# Side-chain substitutions in a minibinder designed against V.XorIIP

The surface covered by the binder on V.XorIIP, a type II nicking enzyme from Xanthomonas oryzae, had two main parts. One was the N-terminal segment and its helix, where arginines flanked a hydrophobic strip. The other was an aromatic patch formed by a loop and a neighbouring helix. All structures and binding effects described here were computed, and none was measured.

Target sequence: MTDRLSPERRRYLMQQVRSKNTRPEKAVRSLLHSIGYRFRLHRKDLPGTPDIVFPSRRLVLFVHGCFWHGHGCRIGQLPKSRLDYWSPKIEANRARDQRKEAALAAEGWRVAVVWQCELSDLGALEARLRNILDPS

Starting binder, 65 residues: QSAAVKEFMRIVKNEPDDEKAADKILELAEKNGLGENDLGRYMVKAAEKGLPSDKIHIILDLIFQ

Here is the predicted structure of the unmutated complex.
Amino acid sequence: MTDRLSPERRRYLMQQVRSKNTRPEKAVRSLLHSIGYRFRLHRKDLPGTPDIVFPSRRLVLFVHGCFWHGHGCRIGQLPKSRLDYWSPKIEANRARDQRKEAALAAEGWRVAVVWQCELSDLGALEARLRNILDPS
Amino acid sequence: QSAAVKEFMRIVKNEPDDEKAADKILELAEKNGLGENDLGRYMVKAAEKGLPSDKIHIILDLIFQ
């Protein structure tokens, strides 16, 4: 079929989709910068390759898409059809998230998650991030 | 990127071959710098517009295998 990607091209594009820096991550980084926090990105030497790392605070931050990571919000709702098809995929992602968090915790890291849906209220997100980064 | 989500929906709606649709969506993602969270967001928007969620999820399963 003349319109089909080669296997090599398809594999490359699939990898790019999985590994790309996303708009939710960029928005969280921009917010952290604007309120004066500094961080490191995508530490491959850590379990789970966390999106955002605060070494001096021993903290890692993941930015999760609500659908793929199974958040309970409106965006995170499973489709009403084909649950036998979709539930295992979302459960596998949740299990992987739990393993990454456990591995990080075992190495002495605090782990926090920012959900895609939290970007709709940056004031509330700022307050939550400040409490995580500088607990009273 | 409203143009990219419109094209996503057009592919889902008009391409009957799921593998061809997946290939077109991969090319759309490259052209527009889309990652997996963007495609998940597009799926939600497509479902809100009444497009068949089963077809969308089959296509994305082909992409994320």

Helix 2 of the binder lay along target R4, L5, R9, R10, L13 and M14, while helices 3 and 4 faced target V17, R18, W68, Y85 and W86. Each design carried one substitution in the binder and was compared with the baseline, meaning the best design up to that point.

## Helices 3 and 4 against the aromatic patch

The first design carried E36S, in helix 3. Binder E36 had used its main chain to hydrogen-bond with target W68 and with the backbone of target V17. Predicted binding was essentially unchanged, and the starting sequence remained the baseline. Serine kept both bonds and also touched W68. Because main-chain bonds need no particular side chain, the glutamate probably contributed little in this pose.

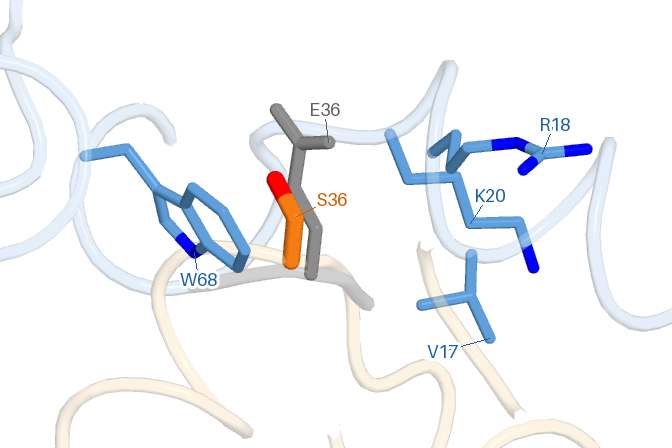
E36S near target V17, R18 and W68, with the old side chain in gray, the new one in orange and target residues in blue. Throughout, dashed lines are the polar contacts of just the one model drawn; the discussion ignores those that don't recur across predictions.

I58M changed a helix 4 residue that had no consistent contact with the target. It was predicted to be harmless but offered no gain, and was not kept. Methionine did not engage the target either. Contacts from binder E19 and D23 to target R4 disappeared, apparently at little cost.

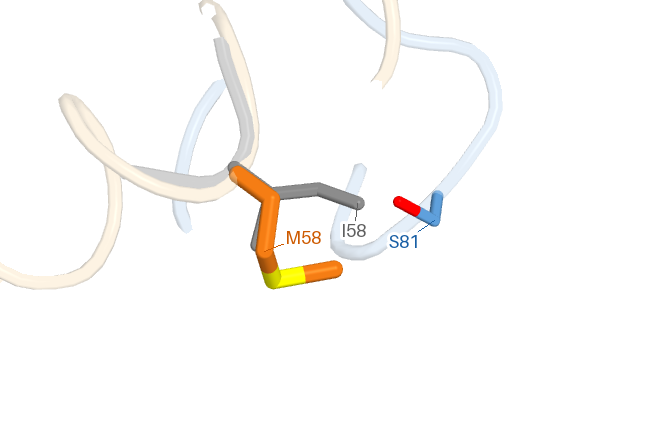
I58M and target S81, with the old binder superposed on the new pose.

S53F, also in helix 4, replaced a serine that only grazed target S81. Predicted binding improved greatly, and this design became the baseline. The phenylalanine lay against target R82 and Y85, where a broad, flat ring could plausibly cover surface beyond the reach of serine. The interface also adjusted farther away. Binder N37 gained hydrogen bonds to the backbone of target F67 and W68, and binder E36 now bonded to W68 through its side chain instead of its main chain.

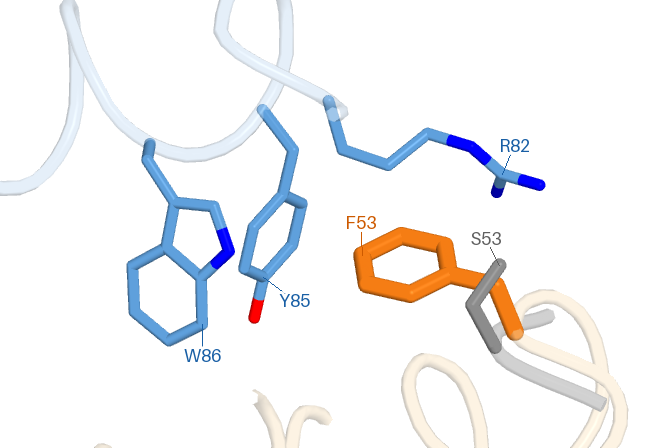
S53F with target R82, Y85 and W86, the old binder being superposed on the new pose.

## The target loop from G65 to W68

N37D put a charge on a helix 3 residue that had rested against target G65 and W68, hydrogen-bonding to the backbone of F67 and W68 and to target Q116. Predicted binding was reduced. Aspartate kept those backbone bonds and added one to target C66, but lost the bond to Q116. Asparagine can both donate and accept hydrogen bonds, whereas a carboxylate only accepts them, which may explain the difference.

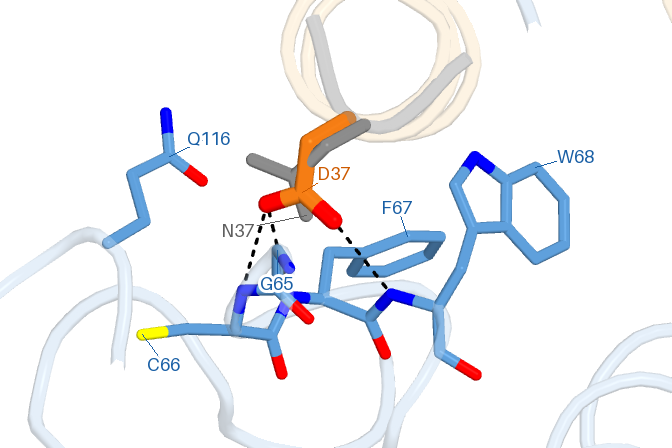
N37D among target G65, C66, F67, W68 and Q116.

The next design, N37S, placed a small neutral residue in the same network. This substitution was also predicted to be harmful, so N37 stayed. Serine preserved the contacts with the target loop but made no bond to Q116, probably being too short. Both replacements thus suggested that asparagine was valuable for linking the loop to Q116.

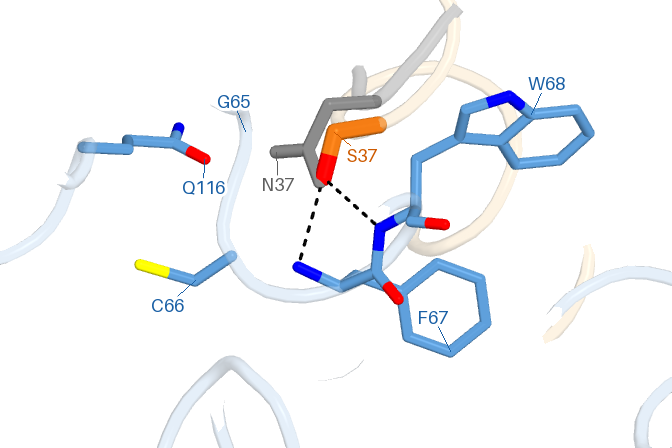
N37S beside target G65, F67, W68 and Q116.

## Helix 2 and the N-terminal arginines

Binder E30 had formed a salt bridge with target R9 and leaned on target L13. With E30N, predicted binding fell sharply. Asparagine still touched L13, but the salt bridge was gone, and binder K20, D23 and L26 lost contacts with target R4 and L5. The long acidic side chain may have helped to hold all of helix 2 in register along this basic surface.

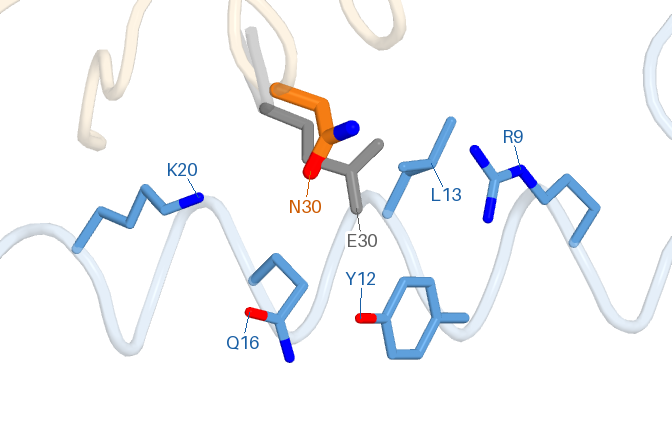
E30N near target R9, Y12 and L13.

D23Y exchanged an aspartate that had paired with target R4 and R10, touched target L5 and hydrogen-bonded to its backbone. The exchange was predicted to be harmful. Tyrosine retained only the nonpolar contact with L5, and a new salt bridge between binder E27 and target R9 did not compensate. A compact carboxylate seemed better suited to a site lined by arginines and an exposed backbone NH.

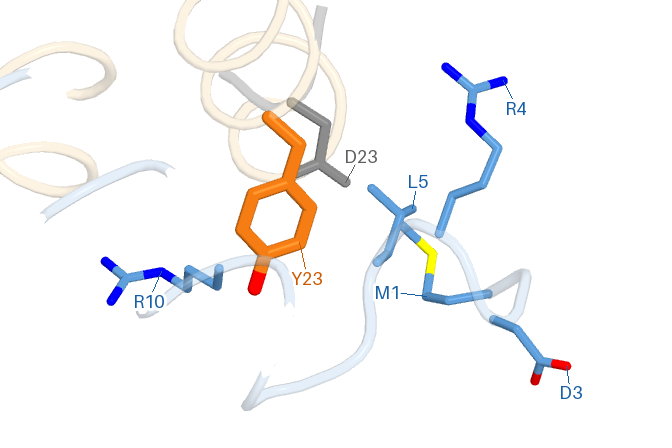
D23Y with target R4, L5 and R10.

## The surface around target V17

L39I altered the branching of a helix 3 side chain that sat against target V17. It left predicted binding about the same and was not adopted. Isoleucine met V17 as leucine had, suggesting that either aliphatic shape could serve there.

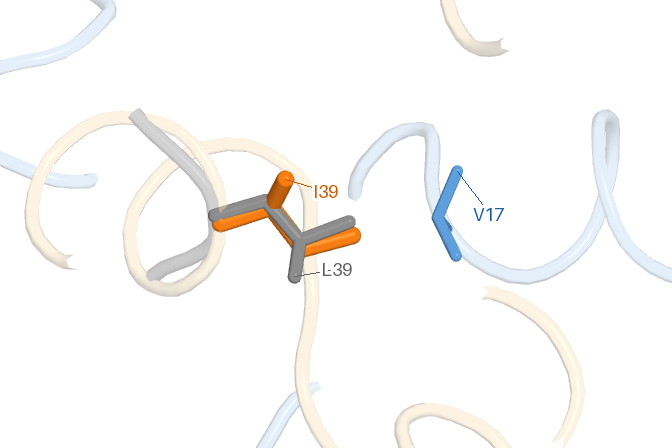
L39I beside target V17.

E36Q removed the charge from binder E36, which in this baseline touched target R18 and W68, bonded to W68 through its side chain and paired with the V17 backbone. Predicted binding was greatly reduced. Glutamine kept the V17 pairing but lost the R18 contact and bonded to W68 only through its main chain. Since the two residues are nearly the same size, the carboxylate was the likely source of the difference.

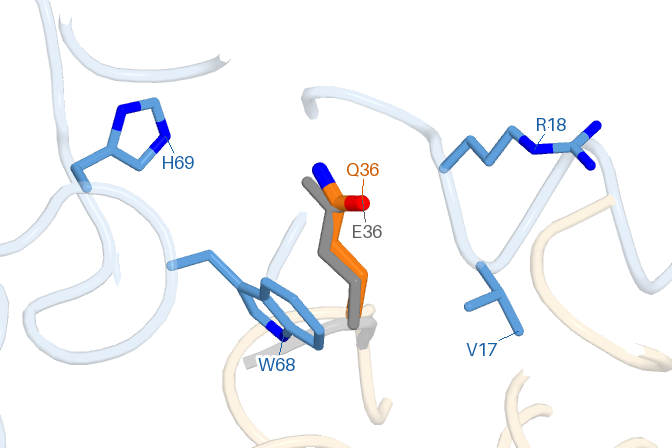
E36Q with target V17, R18, W68 and H69.

In helix 2, L26H replaced a leucine that had nestled among target L5, L13 and M14. This was predicted to be very harmful. The complex could not be modelled with confidence, so no new contacts could be assigned. A polar, rigid imidazole was probably a poor match for that hydrophobic strip.

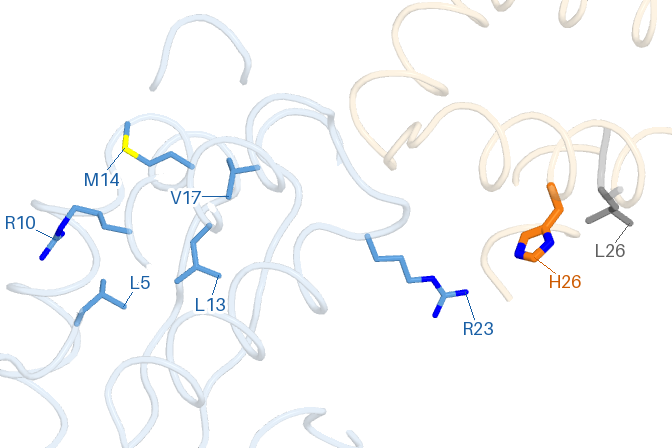
L26H with target L5, L13, M14 and V17.

E36D shortened the acidic side chain that lay against target R18 and hydrogen-bonded to target W68. Predicted binding was effectively unchanged, and glutamate was retained. Aspartate reproduced the contacts of E36, including the side-chain bond to W68. Together with E36Q, this implied that the acidic group mattered more than its reach.

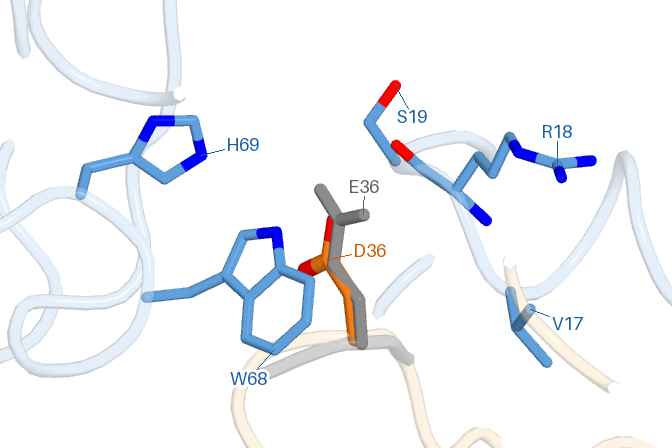
E36D near target V17, R18 and W68.

G33L added a side chain in the binder loop between helices 2 and 3, where glycine had made only glancing contact with target R23. A large reduction in predicted binding followed. Leucine merely brushed target R23 and K26, so the contacts did not explain the result. Glycine allows backbone angles that are unfavourable for other residues, and the turn may have depended on them.

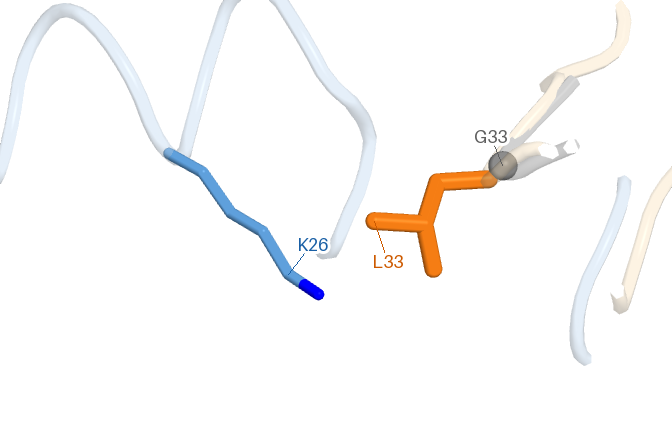
G33L and target K26.

A29W enlarged a helix 2 residue that had scarcely reached target V17. The substitution was predicted to be strongly harmful. Tryptophan did contact V17, but binder L39 lost its own contact there, and binder M43 parted from target Y85. The bulky ring probably crowded a space that was already adequately filled.

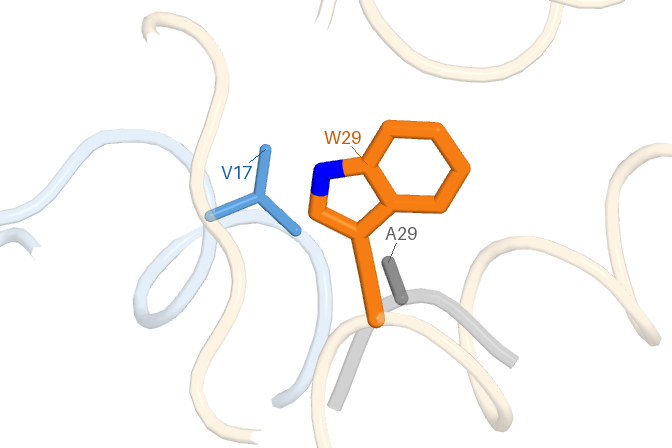
A29W beside target V17.

## Hydrophobic contacts with target W68, Y85 and W86

Binder M43, in helix 3, had lain against target Y85 and W86. M43F reduced predicted binding. Phenylalanine made only marginal contact with W86, and the hydrogen bonds from the binder E36 side chain to target W68 and from binder N37 to target Q116 were lost. Flexible methionine could presumably follow the contours of the two aromatic residues in a way that a rigid ring could not.

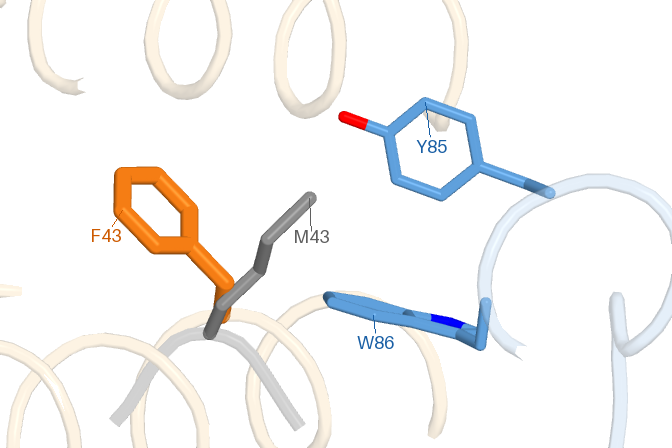
M43F with target Y85 and W86.

F64L, near the binder's C-terminus, replaced a ring that had touched target V17 and W68 while its main chain bonded to target R18. Predicted binding improved, and S53F+F64L became the baseline. Leucine rested against R18 and W68, without the V17 contact or the main-chain bond. The contacts offered no clear reason for the gain, although the smaller side chain may have fitted more comfortably.

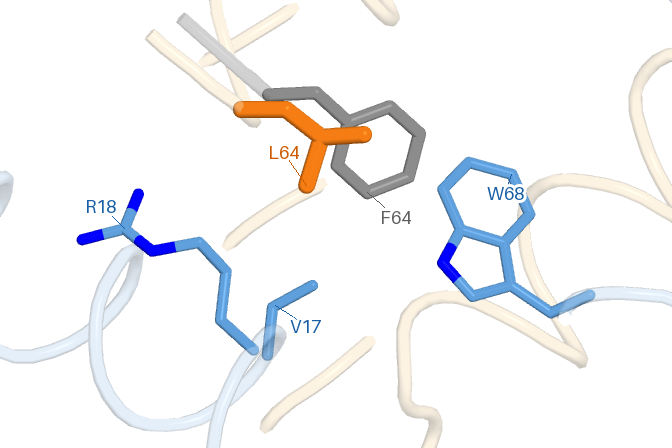
F64L among target V17, R18 and W68.

E36S was then made in this baseline, where binder E36 paired with the target V17 backbone, touched target W68 and bonded to it through its side chain. This time predicted binding was greatly reduced. Serine kept only main-chain bonds, and binder N37 lost its link to target Q116. In the starting design, where the same substitution was predicted to be harmless, the side-chain bond to W68 had not yet formed. Its appearance with S53F probably gave the carboxylate a role that it had previously lacked.

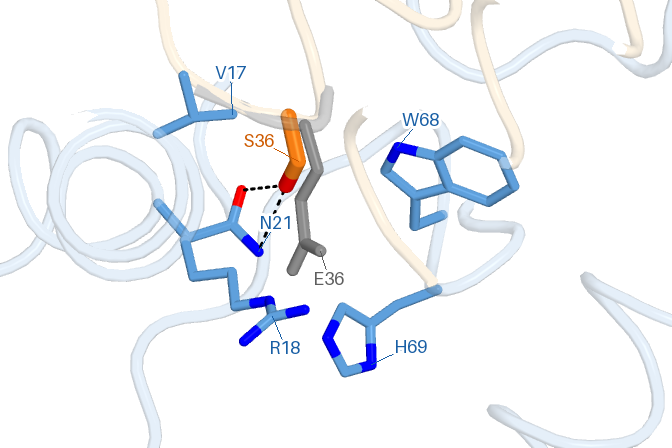
E36S with target V17, R18, W68 and H69.

F53I substituted a branched aliphatic residue for the ring lying against target R82 and Y85. It was predicted to be highly harmful. Isoleucine found no lasting contact with the target, and the hydrogen bonds that binder E36 and N37 had gained with S53F disappeared. Hydrophobicity alone therefore seemed insufficient, as isoleucine, like serine, lacked the reach and flat face of phenylalanine.

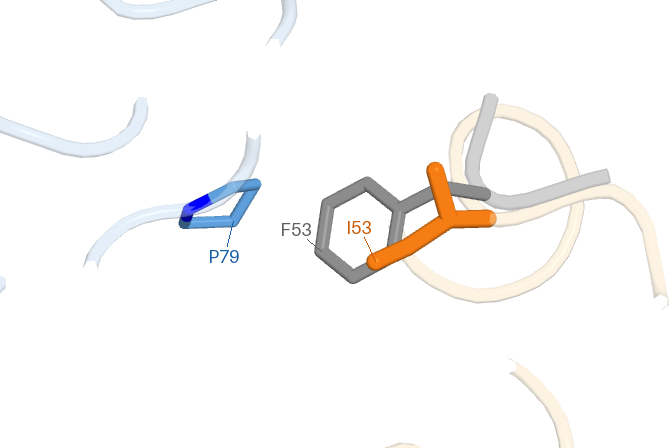
F53I and target P79, with the old binder superposed on the new pose.

## Acidic side chains facing target R10 and W68

D23G removed the binder side chain that, in this baseline, formed a salt bridge with target R10, touched target L5 and bonded to its backbone. Predicted binding was reduced. Glycine remained only loosely near L5, and binder K20 and L26 lost contacts with target R4 and L5. As with tyrosine, the missing carboxylate was the likely cause, and glycine may also have loosened the helix.

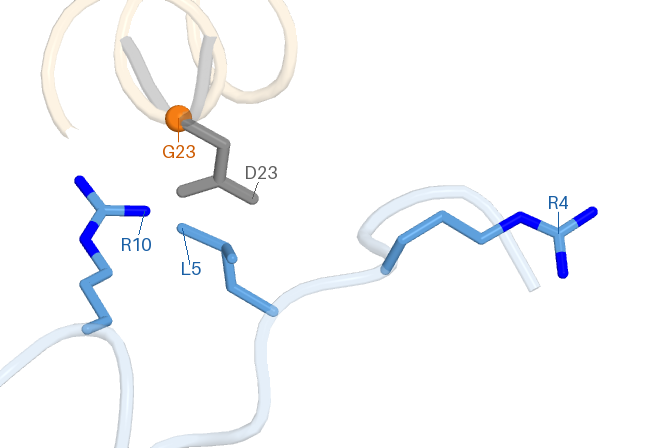
D23G near target R4, L5 and R10.

E36L placed a nonpolar residue where binder E36 had touched and hydrogen-bonded to target W68. Predicted binding dropped steeply. Leucine contacted target V17 and R18 but bonded only through its main chain, while binder N37 lost its bonds to target F67 and Q116. Added hydrophobic contact apparently could not replace the carboxylate. Once F53 was present, only glutamate and aspartate, among the residues tried, made the side-chain bond to W68.

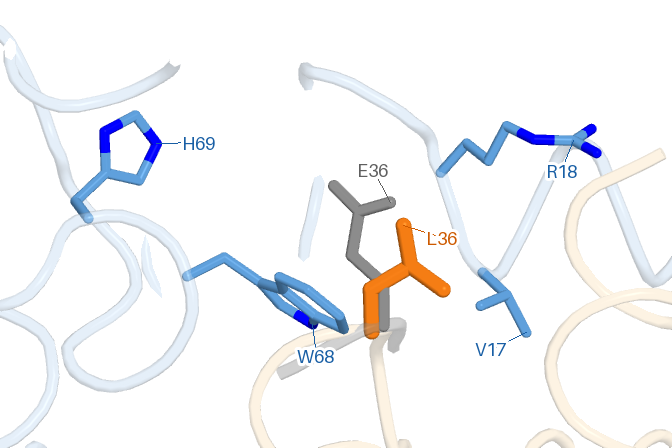
E36L with target V17, R18, W68 and H69.

## The complex and the preferences of the target surface

The best design was S53F+F64L. Its interface was modelled with confidence, and its predicted binding was greatly improved over that of the starting design.

Final binder sequence: QSAAVKEFMRIVKNEPDDEKAADKILELAEKNGLGENDLGRYMVKAAEKGLPFDKIHIILDLILQ

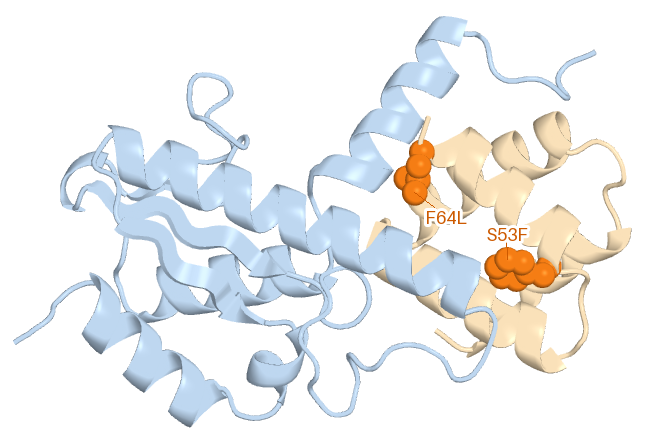
The whole final complex, with the target in pale blue, the binder in pale orange and the side chains changed by S53F+F64L as orange spheres.

Along the target's N-terminal region, the predictions favoured a hydrophobic residue flanked by acids. Binder L26 covered target L5, L13 and M14, while binder D23 and E30 paired with target R10 and R9, respectively. At the target loop, they favoured asparagine at binder position 37, linking the F67 and W68 backbone to Q116. With F53 in place, they also favoured glutamate or aspartate at binder position 36, bonded to target W68.

The hydrophobic sites differed in the shapes they preferred. The predictions favoured an aromatic ring at binder position 53 against target R82 and Y85, flexible methionine at 43 against target Y85 and W86, and leucine over phenylalanine at 64 beside target R18 and W68. Leucine and isoleucine served about equally at binder position 39, against target V17. The predictions argued against neutralising the acids at binder positions 23, 30 and 36, placing a polar ring at 26, exchanging the ring at 53 for a shorter side chain, or adding bulk at A29 and G33.